# Editing an antibody Fv against an Lrp family regulator

The target was a DNA-binding Lrp family transcriptional regulator from *Pseudochrobactrum*.

Target sequence: MKPVFLQIQCKPGTTYDVAKTLYEREIASELYSTSGEYDLLAKIYIQEGDDIGKFINDNVHDIPHIIRSLTTLTFKAF

Starting Fv, numbered sequentially along each chain: VH: QVQLVQSGAEVKKPGASVKVSCKASGYTFTKGSIHWVRQAPGQGLEWMGRIYPYIGNRKYAPRLQDRVTMTRDTSTSTVYMELSSLRSEDTAVYYCARGLSSREGYWGQGTTVTVSS VL: DVVMTQSPLSLPVTLGQPASISCKSSQSLVFMDRGNALNWFQQRPGQSPRRLIYWASDRSSGVPDRFSGSGSGTDFTLKISRVEAEDVGVYYCMQHLQSPFTFGQGTRLEIK

Predicted starting complex, target first:
């Protein structure tokens, strides 16, 4: 399994509610609040053969108040 | 309607293994963790670990991590908990539960495992 | 491991009277500066547990409003405003902020 990193931008005042929903789904191994253009950073392990776009769409993008997300794939840990 | 249906009672000898099943229905099986919690006779609840069926991620209680294995079969919407090297103190009712850390909370009916010589 | 300590362990109550159960954690249960990762469960005699309260104060669907949860950080309370006969059972608090998830010892509520 390889990690992907997901940055999530939330509607103003909703970051806690989005984070709580992600927490309850237990799909992120790590979850952080962040500064800058995005509000949350999630580390998610996905099997290499999985459709990453479908997984994110099915398990993350149905959460209310997400404006946008950015998925960063990884190739190798050093 | 969400249901978690567990396999039947088991009697085992010390040193053996037991594998308990938990079949889920009434929701998308791959979209929720299944936890295992046990309760020795007359005692409280002990969290054993969890599995997230979509990706197979597992997290075990450190006390049990050397003896517990959790697996899933997505084709039958079933999770399994296997406990090896059984001891008399492993005598308990074993529960599967969905969503211990969420607003969605359902428990199986429990599976009694008795370890005796 | 986060240690969860309940008091009292045995709680005899007269029908119609209030009941209060304390749960203390060895570490803060605050999630993202305002949520509390603390649930309450009820186990009636011979039954599986069921969740009453999640996130310290939110009632599960189908749970009567005579049940309420409160507290934050390390100190939490479950209250029953008027105890009814069907409330007999054992009540557990559970923290879910850190692995392993840990339960309090349980509080046995009885009608006296």
């Amino acid at each position: 399994m390889k990690p992907v990193f997901l940055q999530i931008q939330c509607k103003p005042g909703t970051t806690y509610d989005v984070a709580k929903t992600l927490y309850e789904r237990e799909i992120a191994s790590e979850l952080y609040s962040t500064s800058g253009e995005y509000d949350l950073l999630a580390k998610i392990y996905i099997q290499e053969g999985d459709d990453i776009g479908k997984f994110i769409n099915d398990n993350v993008h149905d959460i209310p108040h997400i404006i946008r997300s950015l998925t960063t794939l990884t190739f190798k840990a050093f | 309607q969400v249901q978690l249906v567990q396999s039947g009672a088991e009697v085992k000898k010390p040193g053996a293994s037991v594998k308990v099943s938990c079949k889920a229905s009434g929701y998308t099986f791959t979209k929720g963790s299944i936890h295992w919690v046990r309760q020795a006779p007359g005692q409280g609840l002990e969290w054993m670990g969890r599995i997230y069926p979509y990706i197979g991620n597992r997290k075990y209680a450190p006390r049990l991590q050397d003896r517990v294995t959790m697996t899933r079969d997505t084709s039958t919407s079933t999770v399994y908990m296997e406990l090896s090297s059984l001891r008399s103190e492993d005598t308990a009712v074993y529960y599967c539960a969905r969503g211990l850390s969420s607003r969605e909370g359902y428990w199986g009916q429990g599976t009694t495992v008795t370890v005796s010589s | 491991d986060v240690v969860m300590t309940q008091s009292p362990l045995s709680l005899p109550v007269t029908l119609g009277q209030p009941a209060s159960i304390s749960c203390k954690s060895s570490q803060s249960l605050v999630f993202m500066d305002r949520g509390n990762a603390l649930n309450w469960f009820q186990q009636r005699p011979g039954q599986s547990p069921r969740r009453l309260i999640y996130w310290a104060s939110d009632r599960s669907s189908g749970v009567p409003d005579r049940f309420s949860g409160s507290g934050s950080g390390t100190d939490f309370t479950l209250k029953i405003s008027r105890v009814e006969a069907e409330d007999v059972g054992v009540y557990y608090c559970m923290q879910h902020l850190q692995s392993p998830f840990t339960f309090g010892q349980g509080t046995r509520l009885e009608i006296k």

All structures and binding effects described here were predicted computationally, and none was measured.

## Light-chain Met32 to Asn

The first step changed light-chain Met32, which lay against target Tyr16 and Ala19, to Asn. Predicted binding was reduced, and the starting design remained the current lead. Asn kept only the Tyr16 contact, suggesting that a short, polar side chain covered this nonpolar patch less well.

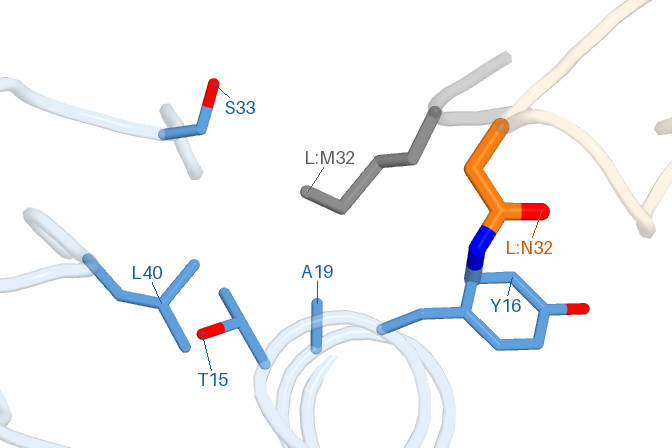
Light-chain Met32 to Asn, with the old side chain gray, the new one orange, and target residues including Tyr16 and Ala19 blue. In every panel, a dashed line is a polar contact in that particular model; the text counts only contacts that most of the models share.

## Heavy-chain Ser102 to His and light-chain Gly35 to Val

Heavy-chain Ser102, touching target Glu24, became His, while light-chain Gly35, grazing target Tyr16, became Val. The pair was predicted to weaken binding and was dropped. Both new residues met the same partners, but heavy-chain Arg103 lost its salt bridge to Glu24, and light-chain Phe31 left target Tyr16 and Ala19. Added bulk at either site may have displaced these neighbors.

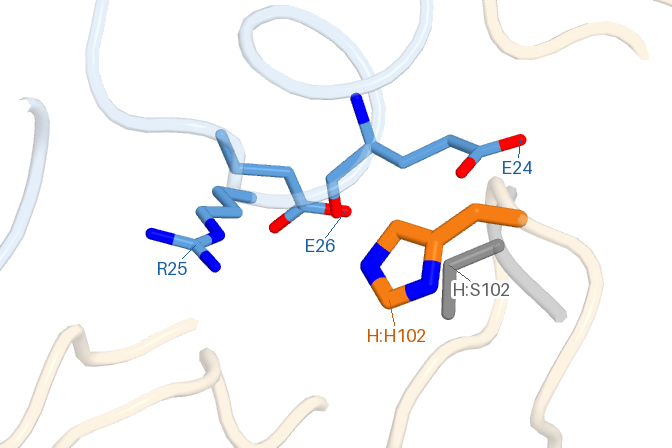
Heavy-chain Ser102 to His, with target Glu24, Arg25 and Glu26.

## Light-chain Phe31 to Val

Val replaced light-chain Phe31, which spanned target Tyr16, Ala19, Lys20 and Tyr23. Predicted binding was essentially unchanged, and Phe was retained. Val reached only Tyr23, but light-chain Met32 picked up Lys20, perhaps offsetting part of the loss.

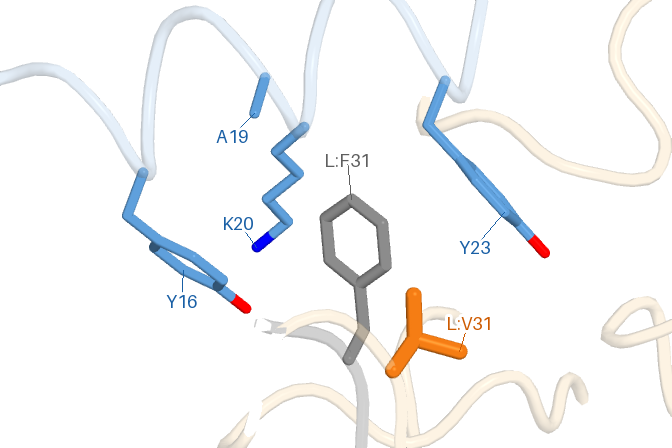
Light-chain Phe31 to Val, with target Tyr16, Ala19, Lys20 and Tyr23.

## Heavy-chain Ser101 to Asn and light-chain Phe101 to Leu

Heavy-chain Ser101, hydrogen-bonded to target Glu26, became Asn, and light-chain Phe101, at the fringe of that glutamate, became Leu. Predicted binding stayed about level, so neither edit was kept. Asn rested against Glu26 and bonded to the backbone of target Tyr23, possibly an even exchange. Leu made no lasting contact.

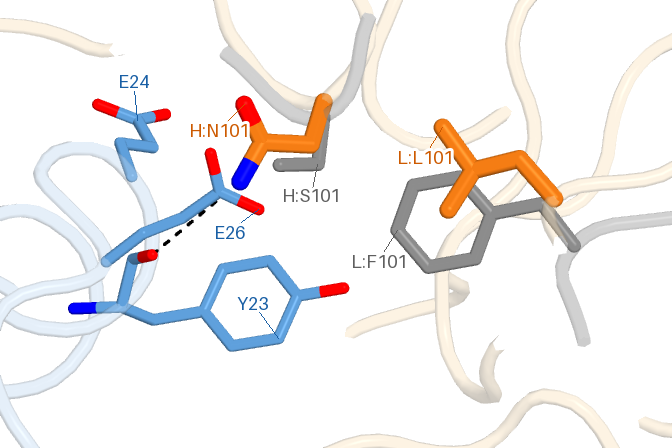
Heavy-chain Ser101 to Asn and light-chain Phe101 to Leu, with target Tyr23 and Glu26.

## Heavy-chain Ser101 to Asn

This step changed only heavy-chain Ser101, the hydrogen-bond partner of target Glu26, to Asn. Predicted binding was again unchanged, and Ser stayed. Asn touched target Tyr23 and Glu26 without bonding to either, so the serine's bond appeared replaceable.

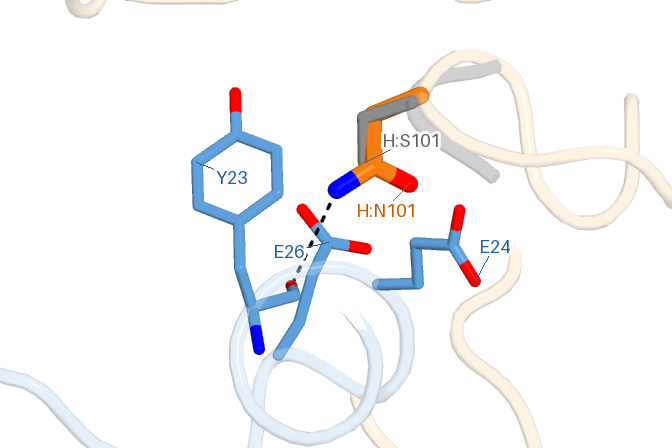
Heavy-chain Ser101 to Asn, with target Tyr23, Glu24 and Glu26.

## Heavy-chain Tyr54 to His

Heavy-chain Tyr54, which leaned on target Phe55, was changed to His. The variant was predicted to bind about as well as the current lead and was not adopted. His preserved the contact, suggesting that either flat ring could serve.

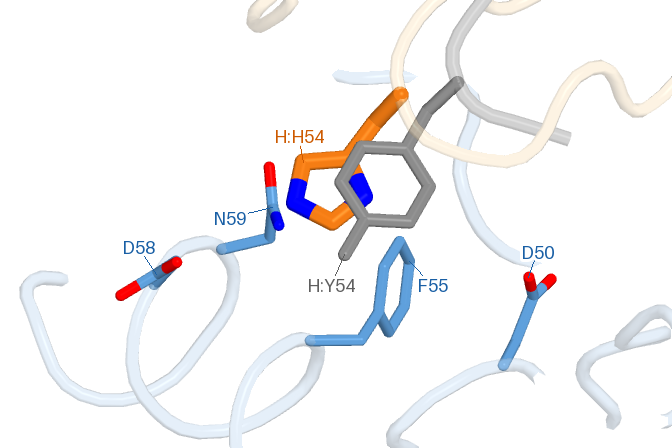
Heavy-chain Tyr54 to His, with target Asp50, Phe55, Asp58 and Asn59.

## Light-chain Met32 to Trp and Gly35 to Trp

Trp replaced both light-chain Met32, which touched target Tyr16 and Ala19, and light-chain Gly35, which skimmed Tyr16. With predicted binding unchanged, the pair was set aside. Trp32 kept the old contacts and extended to target Leu31, Tyr32, Ser33 and Leu40, while Trp35 met target Lys20. Losses elsewhere, including the contacts of light-chain Phe31 with Tyr16 and Ala19, may have cancelled the wider coverage.

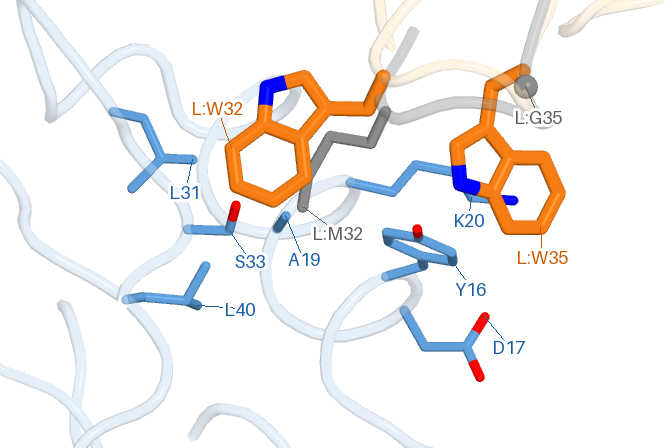
Light-chain Met32 to Trp and Gly35 to Trp, with target Tyr16, Ala19, Lys20 and Leu40.

## Light-chain Arg34 to Tyr and Trp55 to Glu

Light-chain Arg34, beside target Tyr16, became Tyr. Light-chain Trp55, which covered target Lys20 and Tyr23 and hydrogen-bonded to Glu24, became Glu. Predicted binding was about the same, and the current lead stood.

The pose shifted, however. Tyr34 met target Thr15, Tyr16 and Ser33 and bonded to the Asp39 backbone, while Glu55 touched Tyr16. Heavy-chain Ser33 moved its hydrogen bond from target Glu26 to the Glu24 backbone. The result therefore said little about either edit in the original pose.

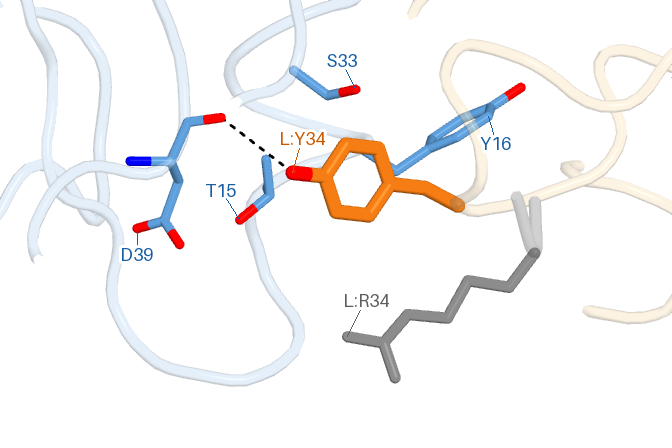
Light-chain Arg34 to Tyr, with the old binder overlaid on the new pose beside target Thr15, Tyr16, Ser33 and Asp39.

## Heavy-chain Ile55 to Ser and Asn57 to Leu

In CDR-H2, heavy-chain Ile55, which contacted target Met1 and Phe55, became Ser, and heavy-chain Asn57, which scarcely reached target Met1 and Tyr45, became Leu. This design was predicted to bind far better and became the current lead.

Leu57 settled against Met1 and Tyr45, and Ser55 also met Tyr45. Heavy-chain Tyr54 gained target Ile46 and the heavy-chain Ser33 backbone bonded to target Glu26, while hydrogen bonds to target Asp58 and Asn59 disappeared. Leu plausibly supplied a better hydrophobic fit while the smaller Ser let the loop resettle, although neither edit was tested alone.

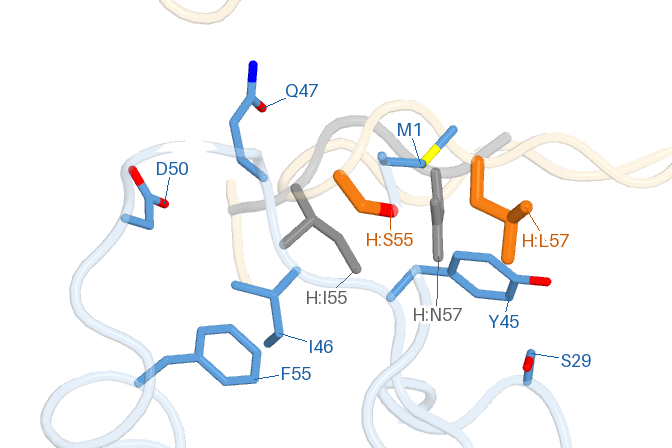
Heavy-chain Ile55 to Ser and Asn57 to Leu, with target Met1, Tyr45, Ile46 and Phe55.

## Heavy-chain Tyr54 to Phe

Heavy-chain Tyr54 now lay against target Ile46, Asp50 and Phe55 and hydrogen-bonded to Asp50. Changing it to Phe improved predicted binding, and the edit joined the current lead. Phe kept the same neighbors without the bond, heavy-chain Tyr52 regained target Ile27, and heavy-chain Ser33 bonded backbone to backbone with target Glu26. The hydroxyl's bond may not have repaid the cost of removing it from water.

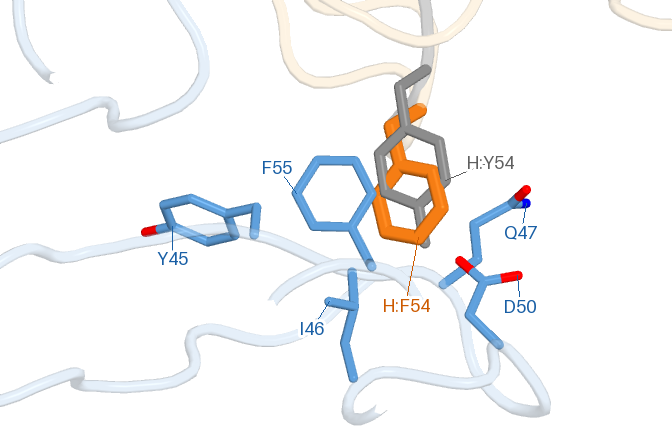
Heavy-chain Tyr54 to Phe, with target Ile46, Asp50 and Phe55.

## Heavy-chain Ser33 to Ala and Arg50 to Gly

Heavy-chain Ser33 and Arg50, which held target Glu26 through hydrogen bonds and a salt bridge respectively, became Ala and Gly. Predicted binding was greatly reduced, and the pair was discarded. Ala merely touched Glu26, and Gly had no stable contact. The carboxylate was probably left short of polar partners, though each edit's share was unresolved.

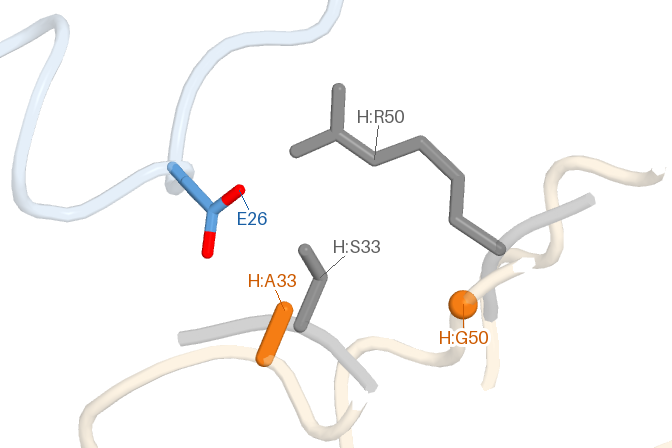
Heavy-chain Ser33 to Ala and Arg50 to Gly, with target Glu26.

## Heavy-chain Phe54 to Leu and light-chain Arg34 to Trp

Leu replaced heavy-chain Phe54, seated among target Ile46, Asp50 and Phe55, and Trp replaced light-chain Arg34, next to target Tyr16. The variant was predicted to bind far worse and was not kept. Leu left the ring's site for target Asp58, while Trp touched target Tyr16 and Ala19. Lost aromatic packing was a plausible cause, but an effect of Trp could not be excluded.

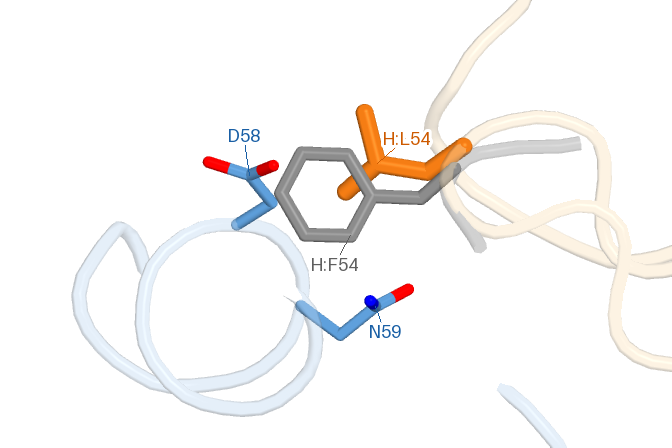
Heavy-chain Phe54 to Leu, with the old binder overlaid on the new pose beside target Asp58 and Asn59.

## Heavy-chain Ser33 to Phe

Heavy-chain Ser33, bonded to target Glu26 through both side chain and backbone, became Phe. The edit was predicted to weaken binding sharply and was rejected. Phe pressed against Glu26 with a backbone hydrogen bond, but the hydroxyl's bond and the salt bridge from heavy-chain Arg50 were gone. The ring probably crowded this polar cluster.

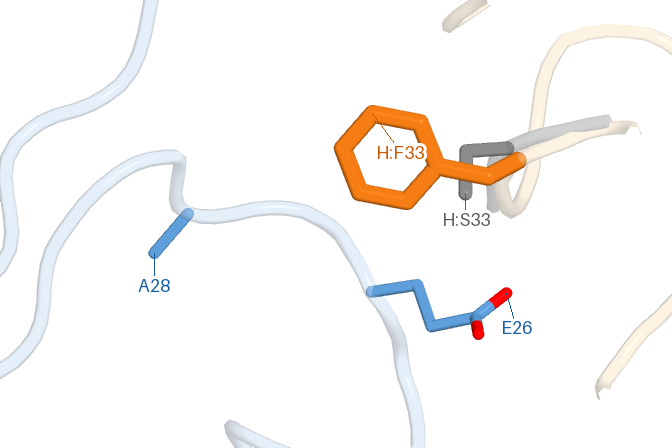
Heavy-chain Ser33 to Phe, with target Glu26 and Ala28.

## Light-chain Trp55 to Ile

Light-chain Trp55, lying across target Lys20, Tyr23 and Glu24 and hydrogen-bonding to the last, became Ile. Predicted binding fell steeply, so Trp stayed. Ile only brushed Lys20, and a new bond from light-chain Tyr54 to Glu24 evidently did not compensate. In this pose, the helix seemed to need the indole's broad face and hydrogen-bond donor.

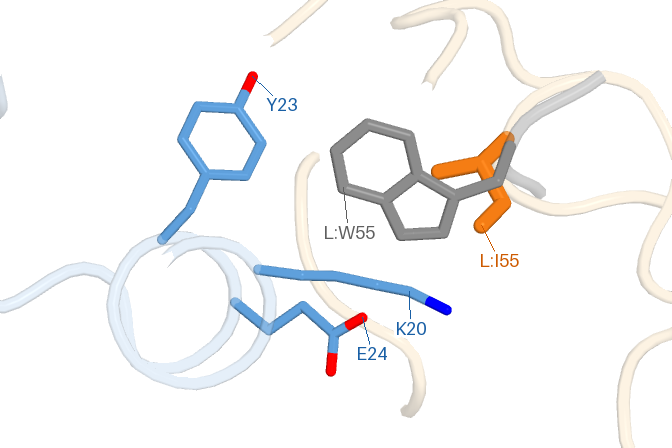
Light-chain Trp55 to Ile, with target Lys20, Tyr23 and Glu24.

## Heavy-chain Tyr52 to Phe and Phe54 to Tyr

Heavy-chain Tyr52, contacting target Glu26, Ile27 and Ser29, became Phe, while heavy-chain Phe54, against target Ile46, Asp50 and Phe55, reverted to Tyr. The swap was predicted to bind worse and was dropped. Phe52 lost Ser29, whereas Tyr54 kept its neighbors and added hydrogen bonds to Asp50 and, through its backbone, target Gln47. The result fitted the earlier preference for Phe54, leaving the effect at position 52 uncertain.

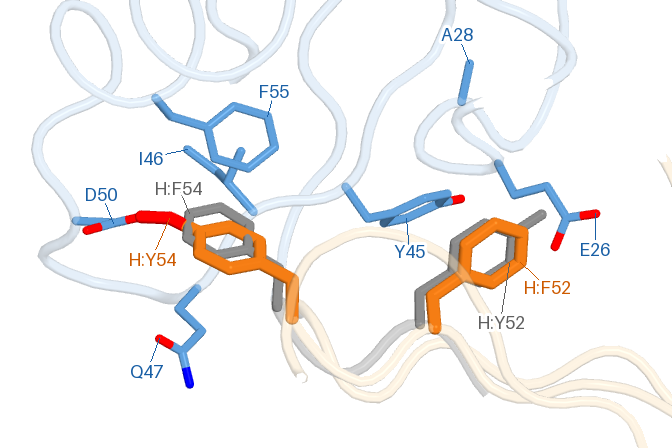
Heavy-chain Tyr52 to Phe and Phe54 to Tyr, with target Glu26, Ile46, Gln47, Asp50 and Phe55.

## Heavy-chain Ser102 to Gly

Heavy-chain Ser102, which touched target Glu24 and bonded to its backbone, became Gly. Predicted binding was effectively unchanged, and Ser was retained. Gly made only glancing contact with target Glu24 and Glu26, implying that the serine contributed little.

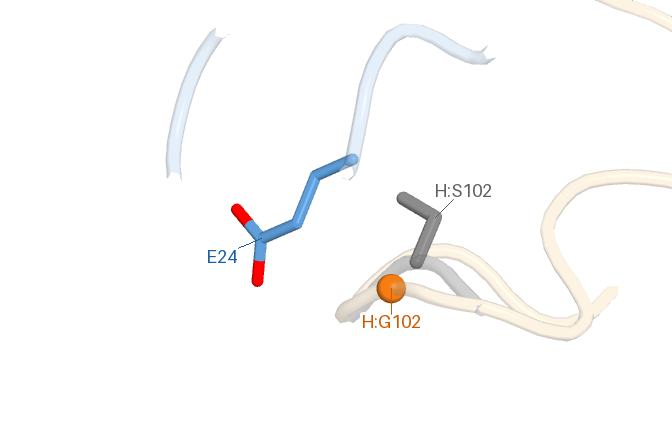
Heavy-chain Ser102 to Gly, with target Glu24.

## Light-chain Arg34 to Lys

Lys replaced light-chain Arg34, which rested on target Tyr16. The edit made no clear difference to predicted binding and was not carried forward. Lys kept the contact, presumably because its long, positively charged side chain could lie along the ring similarly.

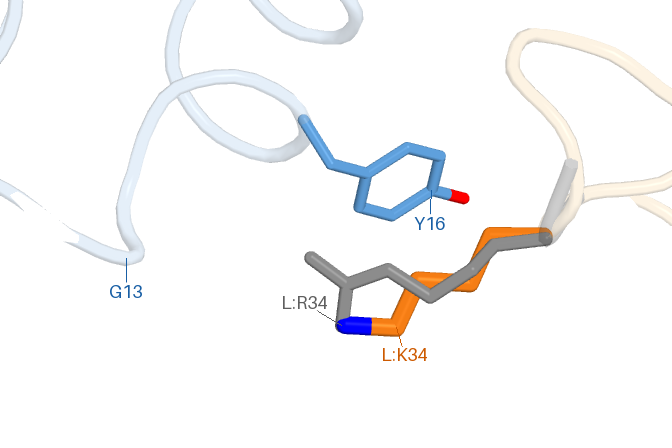
Light-chain Arg34 to Lys, with target Gly13 and Tyr16.

## Heavy-chain Ser55 to Glu and light-chain Trp55 to Glu

Glu replaced both heavy-chain Ser55, against target Tyr45 and Ile46, and light-chain Trp55, across target Lys20, Tyr23 and Glu24. Predicted binding was much reduced, and the current lead stood. The heavy-chain Glu made only marginal contacts. The light-chain Glu formed a salt bridge with Lys20 and bonded to target Tyr16, but lacked the Tyr23 and Glu24 contacts. The new polar bonds apparently could not offset lost packing, though either edit might have dominated.

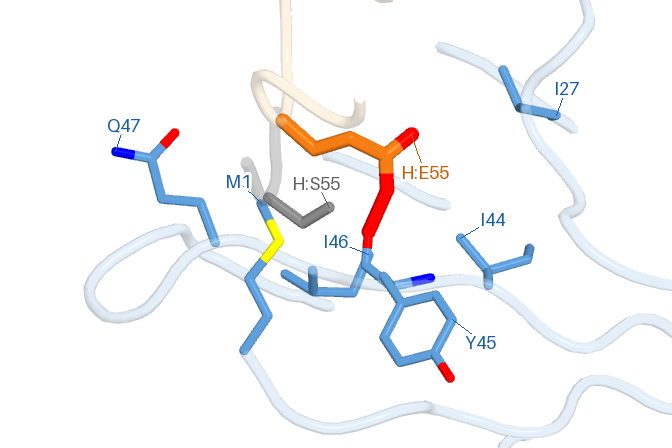
Heavy-chain Ser55 to Glu, with target Met1, Ile44, Tyr45, Ile46 and Gln47.

## Heavy-chain Tyr54 to Phe, Ile55 to Ser and Asn57 to Leu combined

The best design carried these three CDR-H2 edits. It was predicted to bind far better than the start, with a confidently modelled interface.

Final Fv: VH: QVQLVQSGAEVKKPGASVKVSCKASGYTFTKGSIHWVRQAPGQGLEWMGRIYPFSGLRKYAPRLQDRVTMTRDTSTSTVYMELSSLRSEDTAVYYCARGLSSREGYWGQGTTVTVSS VL: DVVMTQSPLSLPVTLGQPASISCKSSQSLVFMDRGNALNWFQQRPGQSPRRLIYWASDRSSGVPDRFSGSGSGTDFTLKISRVEAEDVGVYYCMQHLQSPFTFGQGTRLEIK

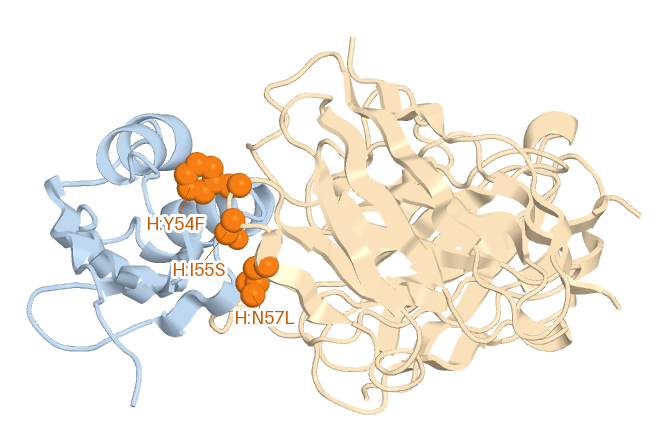
The final complex, with the target pale blue, the binder pale orange, and heavy-chain Phe54, Ser55 and Leu57 as orange spheres.

The predictions favored surrounding target Glu26 with hydrogen-bond donors and positive charge, supplied by heavy-chain Ser33, His35 and Arg50, with position 33 small and polar. Against target Met1, Tyr45, Ile46 and Phe55, they favored a nonpolar aromatic ring at heavy-chain 54 and the pairing of a small residue at 55 with a hydrophobic one at 57. Along the target helix from Tyr16 to Glu24, they favored light-chain Trp55 and a sizeable nonpolar residue at light-chain 32.

Light-chain 31 and 34 and heavy-chain 101 and 102 each tolerated a substitution without predicted gain. The changes to avoid were bulk at heavy-chain 33, removal of the polar partners of target Glu26, a short polar residue at light-chain 32 and, in this pose, loss of the indole at light-chain 55. Extra contacts or hydrogen bonds did not by themselves ensure better predicted binding.